Editing a minibinder against a bacterial alpha/beta hydrolase

The starting design is a 65-residue minibinder with three strands followed by a helix. Its target is a bacterial alpha/beta hydrolase, and the model finds no dependable way to seat it there. Every complex described here is modelled, and every binding outcome is a prediction drawn from those models, with nothing measured.

Target sequence: MTPKLVIVPGLGDSGPDHWQTLWEQKFGASRVRHDDPENPTPQGWSARLQQVIEATPGDLILVGHSCGVLTIVHWAELYGGHLRVRGALLVGPTDAEQADMPALYPAVCQMAPVPLSPLPFPALVIASENDPYAGFERAEFFAQAWEAEFMTAGEAGHINTESGHGDWPDGEMLLSEAMHAWTPPDFVRL

Starting binder sequence: MTRTADAVYRGREFTFRYDLRRRPDGSYSLRLLSVRFDGNQVHFAISYAAWRRFKAEALRRLARR

Folding the sequences together gives this model.
């Protein structure tokens, strides 16, 4: 059985041309929708993610972008994960602790401190080398703390609509590879 | 323990940094920490496929020990 995707958007939700919205449509994914997408709090956004997970049957792959990555890691800290979550694709994590974040997006500061505990499921962090909302070495540090695999997307901006990431063929290929890595085989090879 | 390895996949050279750990059941796990390849090509999906192939072969070699 192919696991179902749970789309976890960031601050301001993901617009109609964002790759997360396109993936939601293409793959029939469930999606987290917050009452106030401009007000990220660890408790509130984690609770909404938990509700979507509980309402979505079968094995799950979480797909977070930006502040949505922070939502997943806060949720894992607060709820301990969930047995049906088989893995997480963590795209462009926002550094809520970045020195200029209070000036850029003060609401994101509510997600600090960023949890640094190992995740209770396999994960892959995809980071852009020129993301304005997280230094590449900070994203690598987060991945190390989370015990997640780590990859560069190159100089991909924030990996959003503005950086040209609506239709994202390389991301879809990567999603396919990650799902194969995290989905049990039909039989165990010795 | 952190390891570094070079591999060739589909004519491209990759350098992997990864964490090697022994699980409680005696099996091994490899967790990718970073990947580099020839130049700054924007084909990272191929890099992950190369990693999966390298990891599978490394696990088979470790199981034979």
């Amino acid at each position: 059985m192919t696991p179902k995707l749970v789309i976890v958007p960031g601050l301001g939700d993901s617009g109609p041309d964002h790759w997360q919205t396109l993936w939601e449509q293409k793959f029939g994914a469930s999606r987290v929708r917050h009452d106030d997408p401009e007000n990220p709090t660890p408790q509130g956004w984690s609770a909404r993610l938990q509700q979507v997970i509980e309402a979505t049957p079968g094995d799950l792959i979480l797909v977070g972008h930006s502040c949505g990555v922070l939502t997943i890691v806060h949720w894992a800290e607060l709820y301990g994960g969930h047995l049906r979550v088989r893995g997480a694709l963590l795209v462009g994590p926002t550094d809520a602790e970045q020195a200029d974040m209070p000036a850029l997006y003060p609401a994101v500061c509510q997600m600090a401190p960023v949890p640094l505990s190992p995740l209770p499921f396999p994960a892959l962090v995809i980071a852009s080398e020129n993301d304005p909302y997280a230094g590449f070495e900070r994203a690598e540090f987060f991945a190390q703390a989370w015990e997640a695999e780590f990859m560069t997307a190159g100089e991909a901006g924030h990996i959003n609509t503005e950086s040209g990431h609506g239709d994202w063929p390389d991301g879809e290929m990567l999603l396919s590879e990650a799902m194969h890595a995290w989905t049990p085989p039909d039989f165990v090879r010795l | 323990m952190t390891r570094t390895a070079d591999a060739v996949y589909r004519g491209r050279e990759f350098t992997f940094r990864y964490d090697l750990r022994r699980r409680p059941d005696g099996s091994y796990s490899l967790r990718l920490l970073s990947v580099r390849f020839d130049g700054n090509q924007v084909h990272f999906a191929i890099s992950y496929a190369a990693w999966r192939r390298f990891k599978a072969e490394a696990l088979r070699r470790l199981a034979r020990r």

Edits are always made to the binder, and residues of the hydrolase are marked as the target's.

Mutant 1. A49F and R52A put an aromatic ring on the binder's helix and remove a long, positive side chain about one turn away. Neither old residue has a contact that can be assigned, since the starting design is not reliably docked. The mutant underperforms the start in silico. Its own placement is just as uncertain, so there are no contacts to explain the drop, and both edits are discarded.

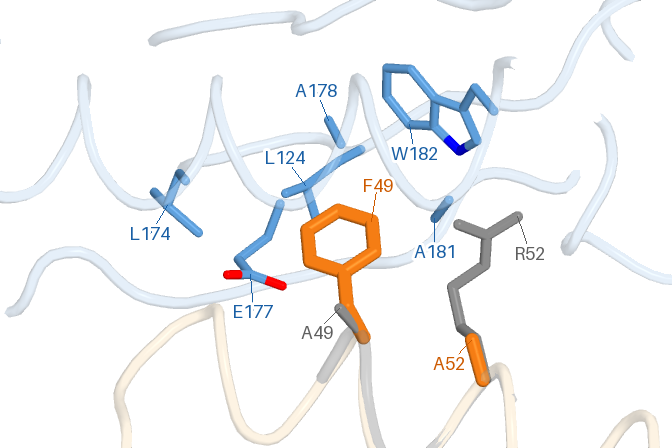
A49F and R52A near target L174, E177 and A181, with the old binder superposed on the new pose, old side chains in gray, new ones in orange and target residues in blue. Throughout, dashed lines are the polar contacts of just the one model drawn; some don't hold up in repeat predictions, and the text doesn't count them.

Mutant 2. L32K replaces a hydrophobic residue on the third strand with a charged one, and F44M swaps a ring near the start of the helix for a flexible chain. Neither L32 nor F44 has a known partner on the target. The pair is predicted to be deleterious. No trustworthy complex emerges, and the loss cannot be traced to either edit.

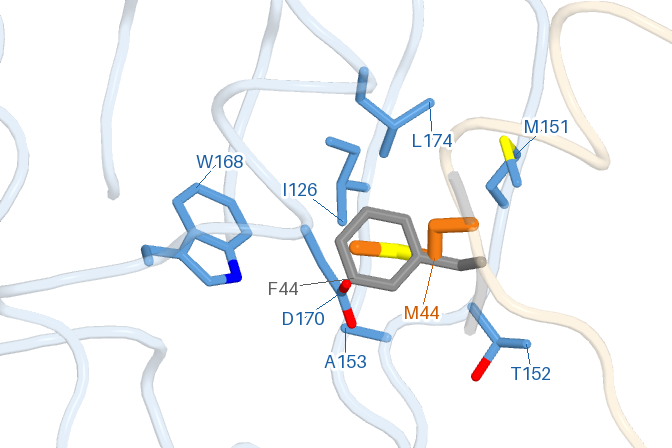
F44M with target I126, M151, D170 and L174.

Mutant 3. L32F makes the same strand position aromatic, while A49R adds length and positive charge to the helix. The old residues again have no defined contacts. This mutant ranks worse than the start. Its docking remains unresolved, so it says little about what either position needs.

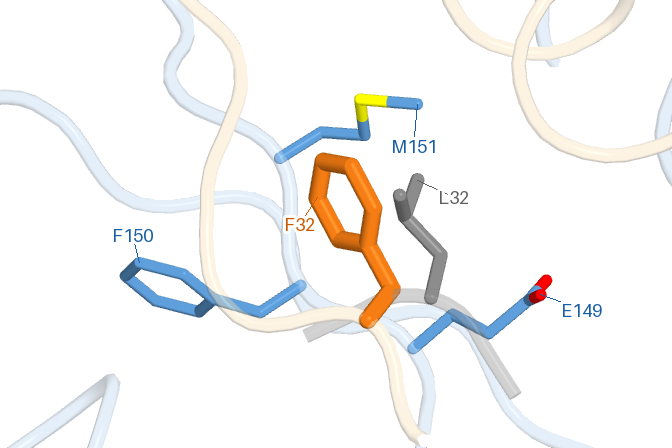
L32F beside target E149, F150 and M151.

Mutant 4. L33W and R36K both fall on the third strand, one adding a large indole ring and the other exchanging two positive side chains. Neither old residue can be matched to a part of the target. By the score, the mutant is inferior to the start. The extra hydrophobic surface brings no settled binding mode, and no structural cause can be given.

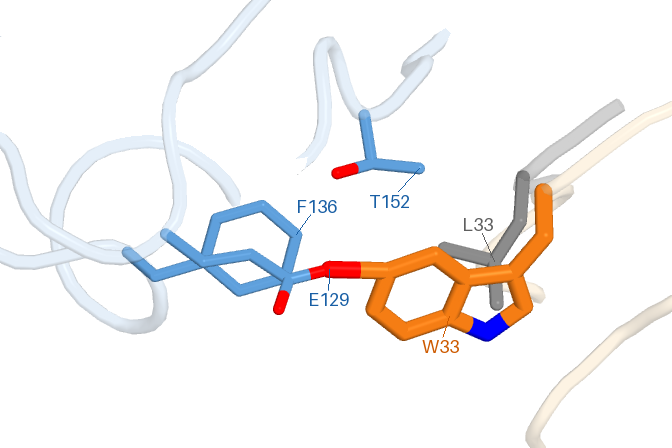
L33W near target E129, F136 and T152, with the old binder superposed on the new pose.

Mutant 5. A45V adds a branched side chain to the helix, and W51Y shrinks an aromatic residue farther along it. What A45 and W51 touch in the starting design is unknown. Together the edits are expected to reduce affinity. Valine favors helices less than alanine does, which may contribute, but the model offers no reliable interface to examine. The start remains the best design so far.

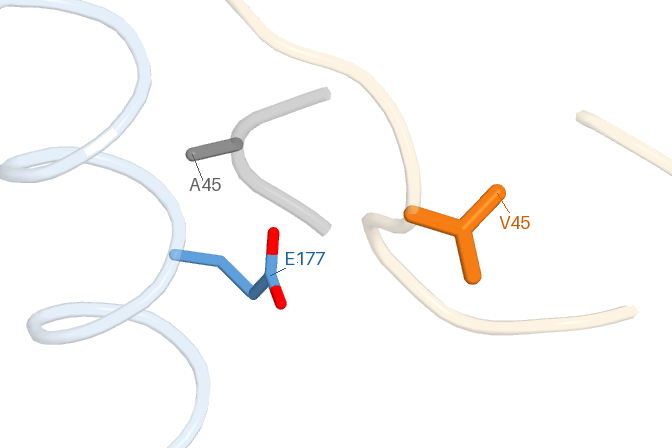
A45V and target E177, with the old binder superposed on the new pose.

Mutant 6. H43P places a proline in the loop just before the helix, and F44L replaces the neighboring ring with a smaller aliphatic side chain. Neither old residue has an established contact. The mutant outperforms the start in silico by a wide margin, and the binder now takes up a well-defined position. L44 nestles among target I126, M151, A153, D170 and L174, and its backbone forms a hydrogen bond to target D170. P43 only grazes that aspartate. Leucine plausibly fits this largely hydrophobic hollow better than phenylalanine, while proline may steady the entry to the helix, though the two effects are not separated here. Both edits are carried forward in the new best design so far.

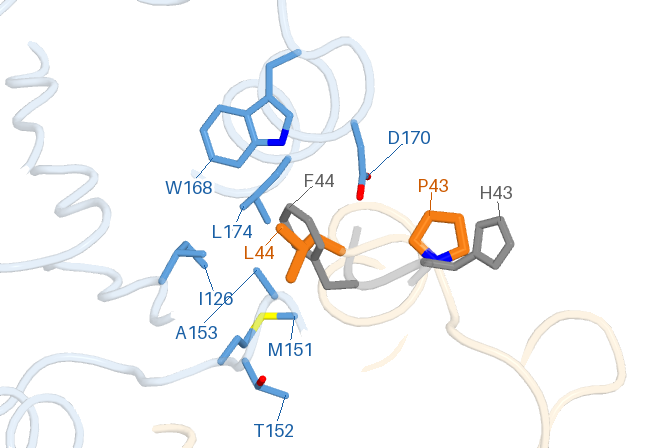
F44L and H43P with target I126, M151, A153, D170 and L174.

Mutant 7. R21K changes a second-strand arginine that forms a salt bridge with target E147. A45M lengthens an alanine that lies against target M173 and L174 and hydrogen-bonds through its backbone to target D170. The mutant ranks far worse than the best design so far. K21 keeps the salt bridge, and M45 keeps the backbone bond and its contact with target M173, but it loses target L174. Elsewhere, binder V35, Y48 and A49 part from target M151, E149 and E177, respectively. This spread of losses suggests that methionine wedges the helix away from the surface, although a share for R21K cannot be excluded.

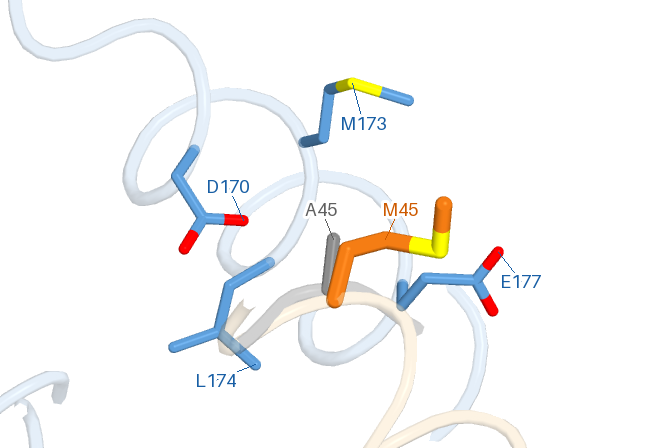
A45M with target D170, M173, L174 and E177.

Mutant 8. P43K replaces the proline that brushes target D170. Y48F removes the hydroxyl from a helix tyrosine that hydrogen-bonds to target E149 and rests against it and target L124, M151, L174, E177 and A178. The combination is predicted to be neutral. K43 is as marginal a contact as the proline was, and F48 keeps all of the tyrosine's neighbors except target E149. Binder W51 now meets that glutamate, and binder V42 takes over from L44 against target A153. The ring at 48 seems to matter more than its hydroxyl, and proline at 43 appears dispensable, at least in this pairing. Neither edit is kept.

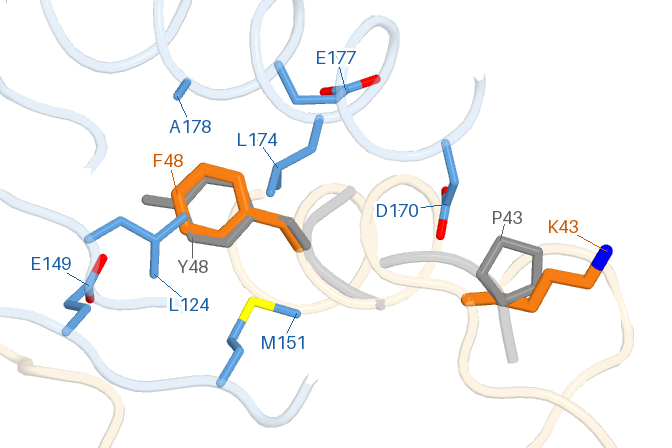
Y48F and P43K with target L124, E149, M151, D170 and L174.

Mutant 9. Q41R puts a positive charge on a loop residue in faint contact with target A153 and G154. A45M again enlarges the alanine that sits by target D170, M173 and L174. The predicted effect is strongly deleterious, and the binder can no longer be placed with confidence. A45M has now accompanied a large drop with two different partners, which points toward crowding at 45 without clearing Q41R.

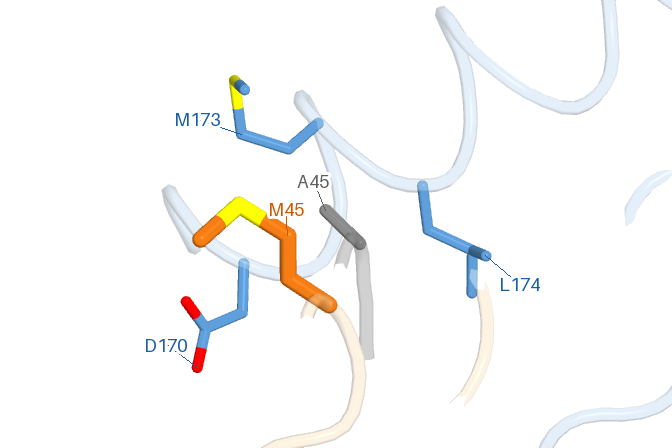
A45M against target D170, M173 and L174.

Mutant 10. Q41K alters the same loop glutamine beside target A153 and G154, and K55P replaces a helix lysine that just reaches target E149. Affinity is expected to fall sharply. The model loses its defined complex, although both old contacts were slight. A proline within a helix removes a backbone hydrogen bond and tends to cause a kink, so damage to the binder's fold is a reasonable guess. The effect of K41 alone is unknown.

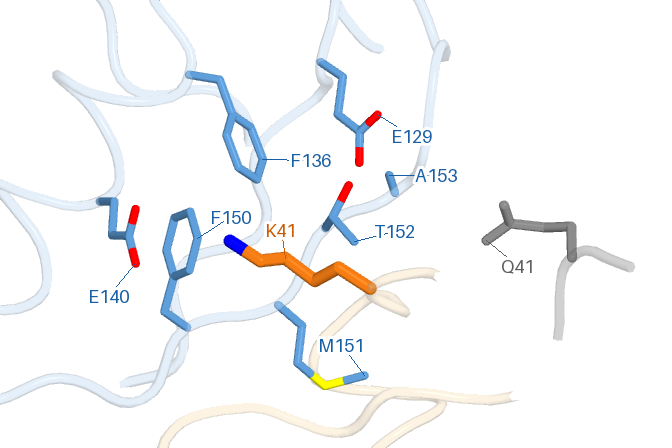
Q41K near target M151, T152 and A153, with the mutant superposed on the earlier design's pose.

Mutant 11. S34E adds a negative charge at a third-strand position that skims target F150. L44Y puts a phenol ring in place of the leucine held by target I126, M151, A153, D170 and L174. The mutant is far inferior by the score. E34 still only skims target F150. Y44 reaches target W168 and hydrogen-bonds to it, but loses target M151, and the backbone bonds from both binder 44 and 45 to target D170 disappear. The larger ring probably displaces the start of the helix, at a cost the new bond does not repay. The added charge near an acidic surface may also hurt.

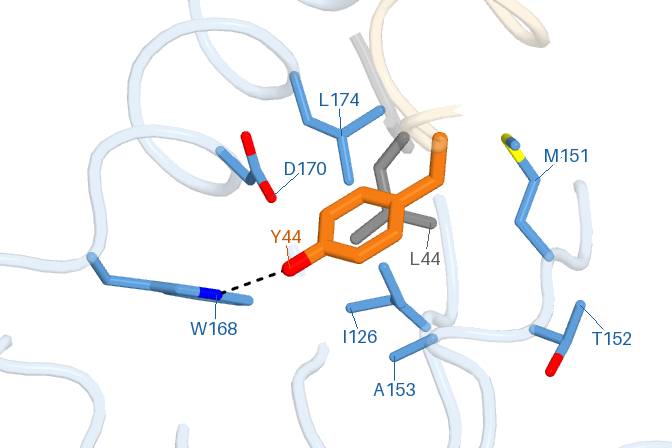
L44Y with target I126, M151, W168, D170 and L174.

Mutant 12. L44Y, at the leucine in the hydrophobic hollow, is now paired with R52E. Binder R52 lies along target E177, H180 and A181 and forms a salt bridge with that glutamate. This mutant underperforms heavily in silico and has no credible docked arrangement. Reversing the charge at 52 would turn attraction to target E177 into repulsion, presumably compounding the poor fit of tyrosine at 44.

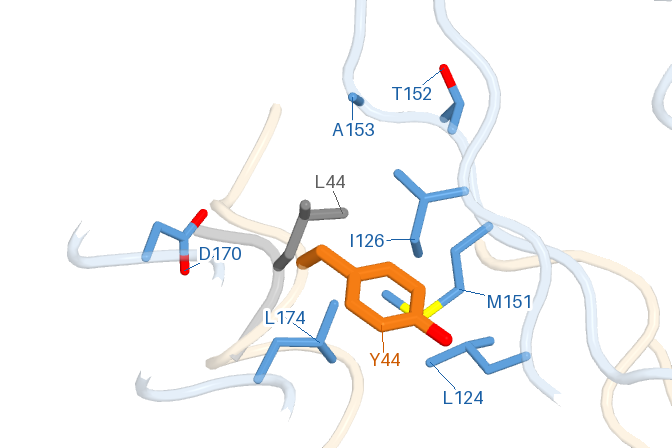
L44Y among target I126, M151, D170 and L174, with the mutant superposed on the earlier design's pose.

Mutant 13. R31H shortens a third-strand arginine that runs along target E147, A148 and E149. L44I keeps the size of the leucine next to target I126, M151 and L174 but moves its branch point toward the backbone. The result ranks far worse, and the binder's position becomes uncertain. Histidine lacks arginine's reach and steady positive charge beside the target's glutamates, and isoleucine may be the wrong shape for the hollow. Either or both could be responsible.

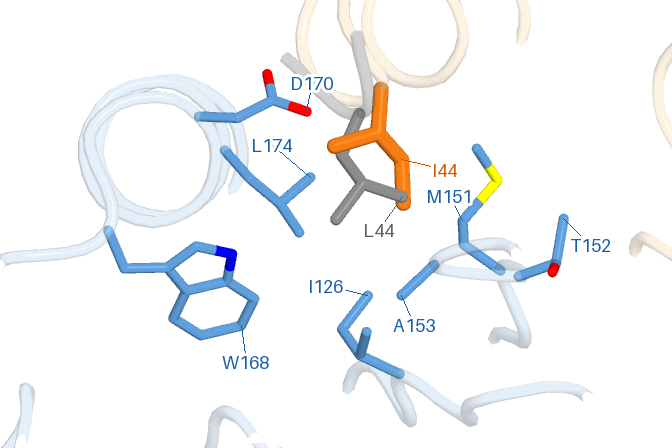
L44I with target I126, M151, A153, D170 and L174.

Mutant 14. P43A removes the proline at the edge of target D170. A45V adds two methyl groups to the alanine that bonds to this aspartate and faces target M173 and L174. A large loss of affinity is predicted, and no dependable complex remains. Since lysine was tolerated at 43 in mutant 8, valine is the likelier cause. Its branch sits right beside the backbone, where the helix seems to need a close approach to the target.

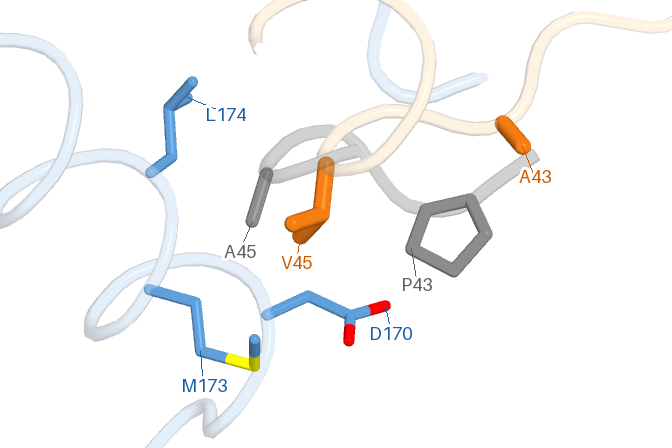
A45V and P43A with target D170, M173 and L174.

Mutant 15. V8T makes a first-strand residue more polar, and R10E reverses a charge in the loop that follows. Neither old residue keeps up any contact with the target. The mutant is superior by the score to the best design so far. T8 and E10 also stay clear of the target, while binder Q41 gains a hydrogen bond to the backbone of target T152. The contacts do not show how such distant edits help, though a small adjustment of the binder's sheet is possible. Both are carried forward, and this becomes the best design so far.

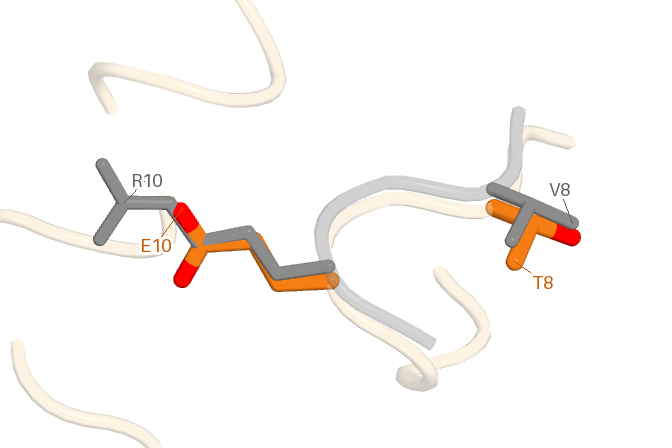
V8T and R10E, with no target residue near enough to be drawn.

Mutant 16. R31Y replaces the arginine lying along target E147, A148 and E149. Y48R replaces the tyrosine that covers target L124, M151, L174, E177 and A178 and bonds to target E149. The exchange is predicted to be highly deleterious, and the model cannot settle on a placement. Phenylalanine could keep the hydrophobic contacts at 48, whereas arginine would bring a charge onto that patch, likely at a cost. Losing the positive charge at 31 may add to the damage.

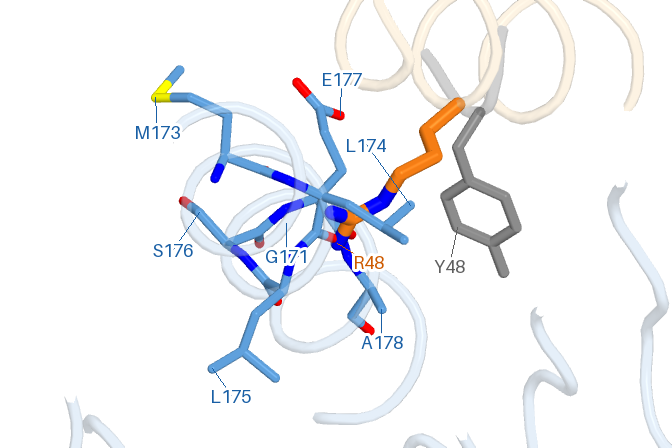
Y48R near target M173, L174, E177 and A178, with the mutant superposed on the earlier design's pose.

Mutant 17. L32R changes a strand leucine that touches target E149 and M151, with its backbone hydrogen-bonded to target E149 and to the backbone of target F150. A45Y puts a large ring on the alanine by target D170, M173 and L174. The mutant ranks far below the best design so far. R32 keeps the pairing with target F150 and the contact with target M151, but loses target E149 despite their opposite charges. Y45 retains the alanine's partners, yet binder L44 slips from target I126, V35 leaves target M151, and Q41 loses its bond to target T152. Bulk at 45 may shift the whole binder, and arginine may suit the strand's hydrophobic contact poorly.

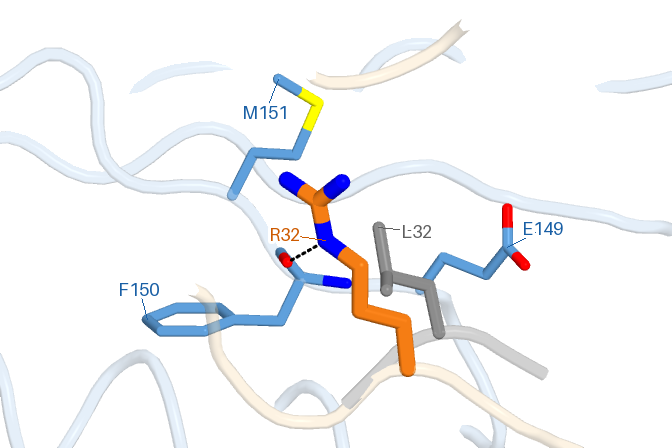
L32R beside target E149, F150 and M151.

Mutant 18. E13R reverses a charge on the second strand, and L20V shortens a hydrophobic residue on the same strand. Neither old residue has a lasting contact with the target. The mutant performs about the same in silico as the best design so far. R13 and V20 likewise make no persistent contact, which is consistent with the lack of change. The edits are not kept.

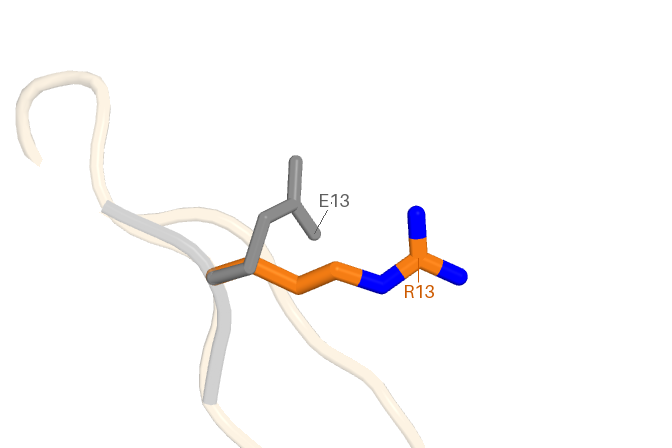
E13R, with no target residue within drawing range.

The best design overall is mutant 15, which carries V8T, R10E, H43P and F44L. It ranks far better than the start and has a confidently predicted interface.

Final binder sequence: MTRTADATYEGREFTFRYDLRRRPDGSYSLRLLSVRFDGNQVPLAISYAAWRRFKAEALRRLARR

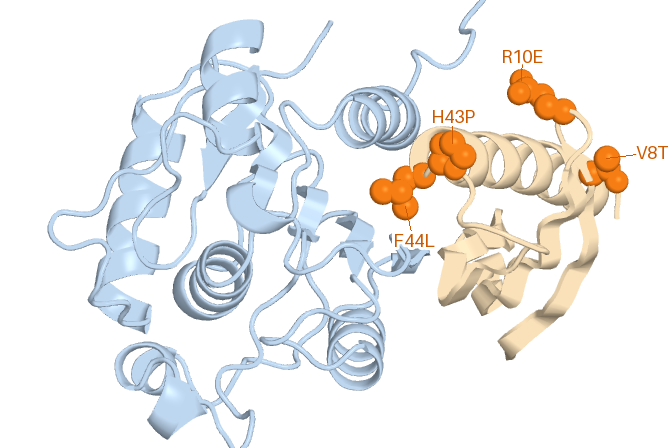
The whole final complex, with the target in pale blue, the binder in pale orange and the side chains that differ from the start as orange spheres.

The predictions favor a binder that pairs a strand with the target's E149 to T152 strand and lays a helix over the adjoining hydrophobic patch. Because the edits came in pairs, the preferences at single positions are inferences. On the helix, they favor leucine at binder 44, reaching target I126, M151 and L174, and a small alanine at 45, with both backbones bonded to target D170. Binder 48 suits an aromatic ring, tyrosine or phenylalanine, over target L124, M151, L174 and A178.

On the strand, binder L32 pairs its backbone with target F150 and joins V35 in making hydrophobic contact with target M151, while Q41 in the following loop bonds to the backbone of target T152. Around the rim, the modelled interface meets the target's glutamates with positive or hydrogen-bonding side chains: binder R52 with target E177, R17 with target E140, R31 along target E147 to E149, and Y48 and W51 with target E149.

The predictions argue against anything larger than alanine at binder 45, aromatic or beta-branched residues at 44, a charge at 32 or 48, an acidic residue at 52 and a proline within the helix. Binder 13, 20 and 43 appear more forgiving, and positions away from the interface, such as 8 and 10, can still improve the predicted binding.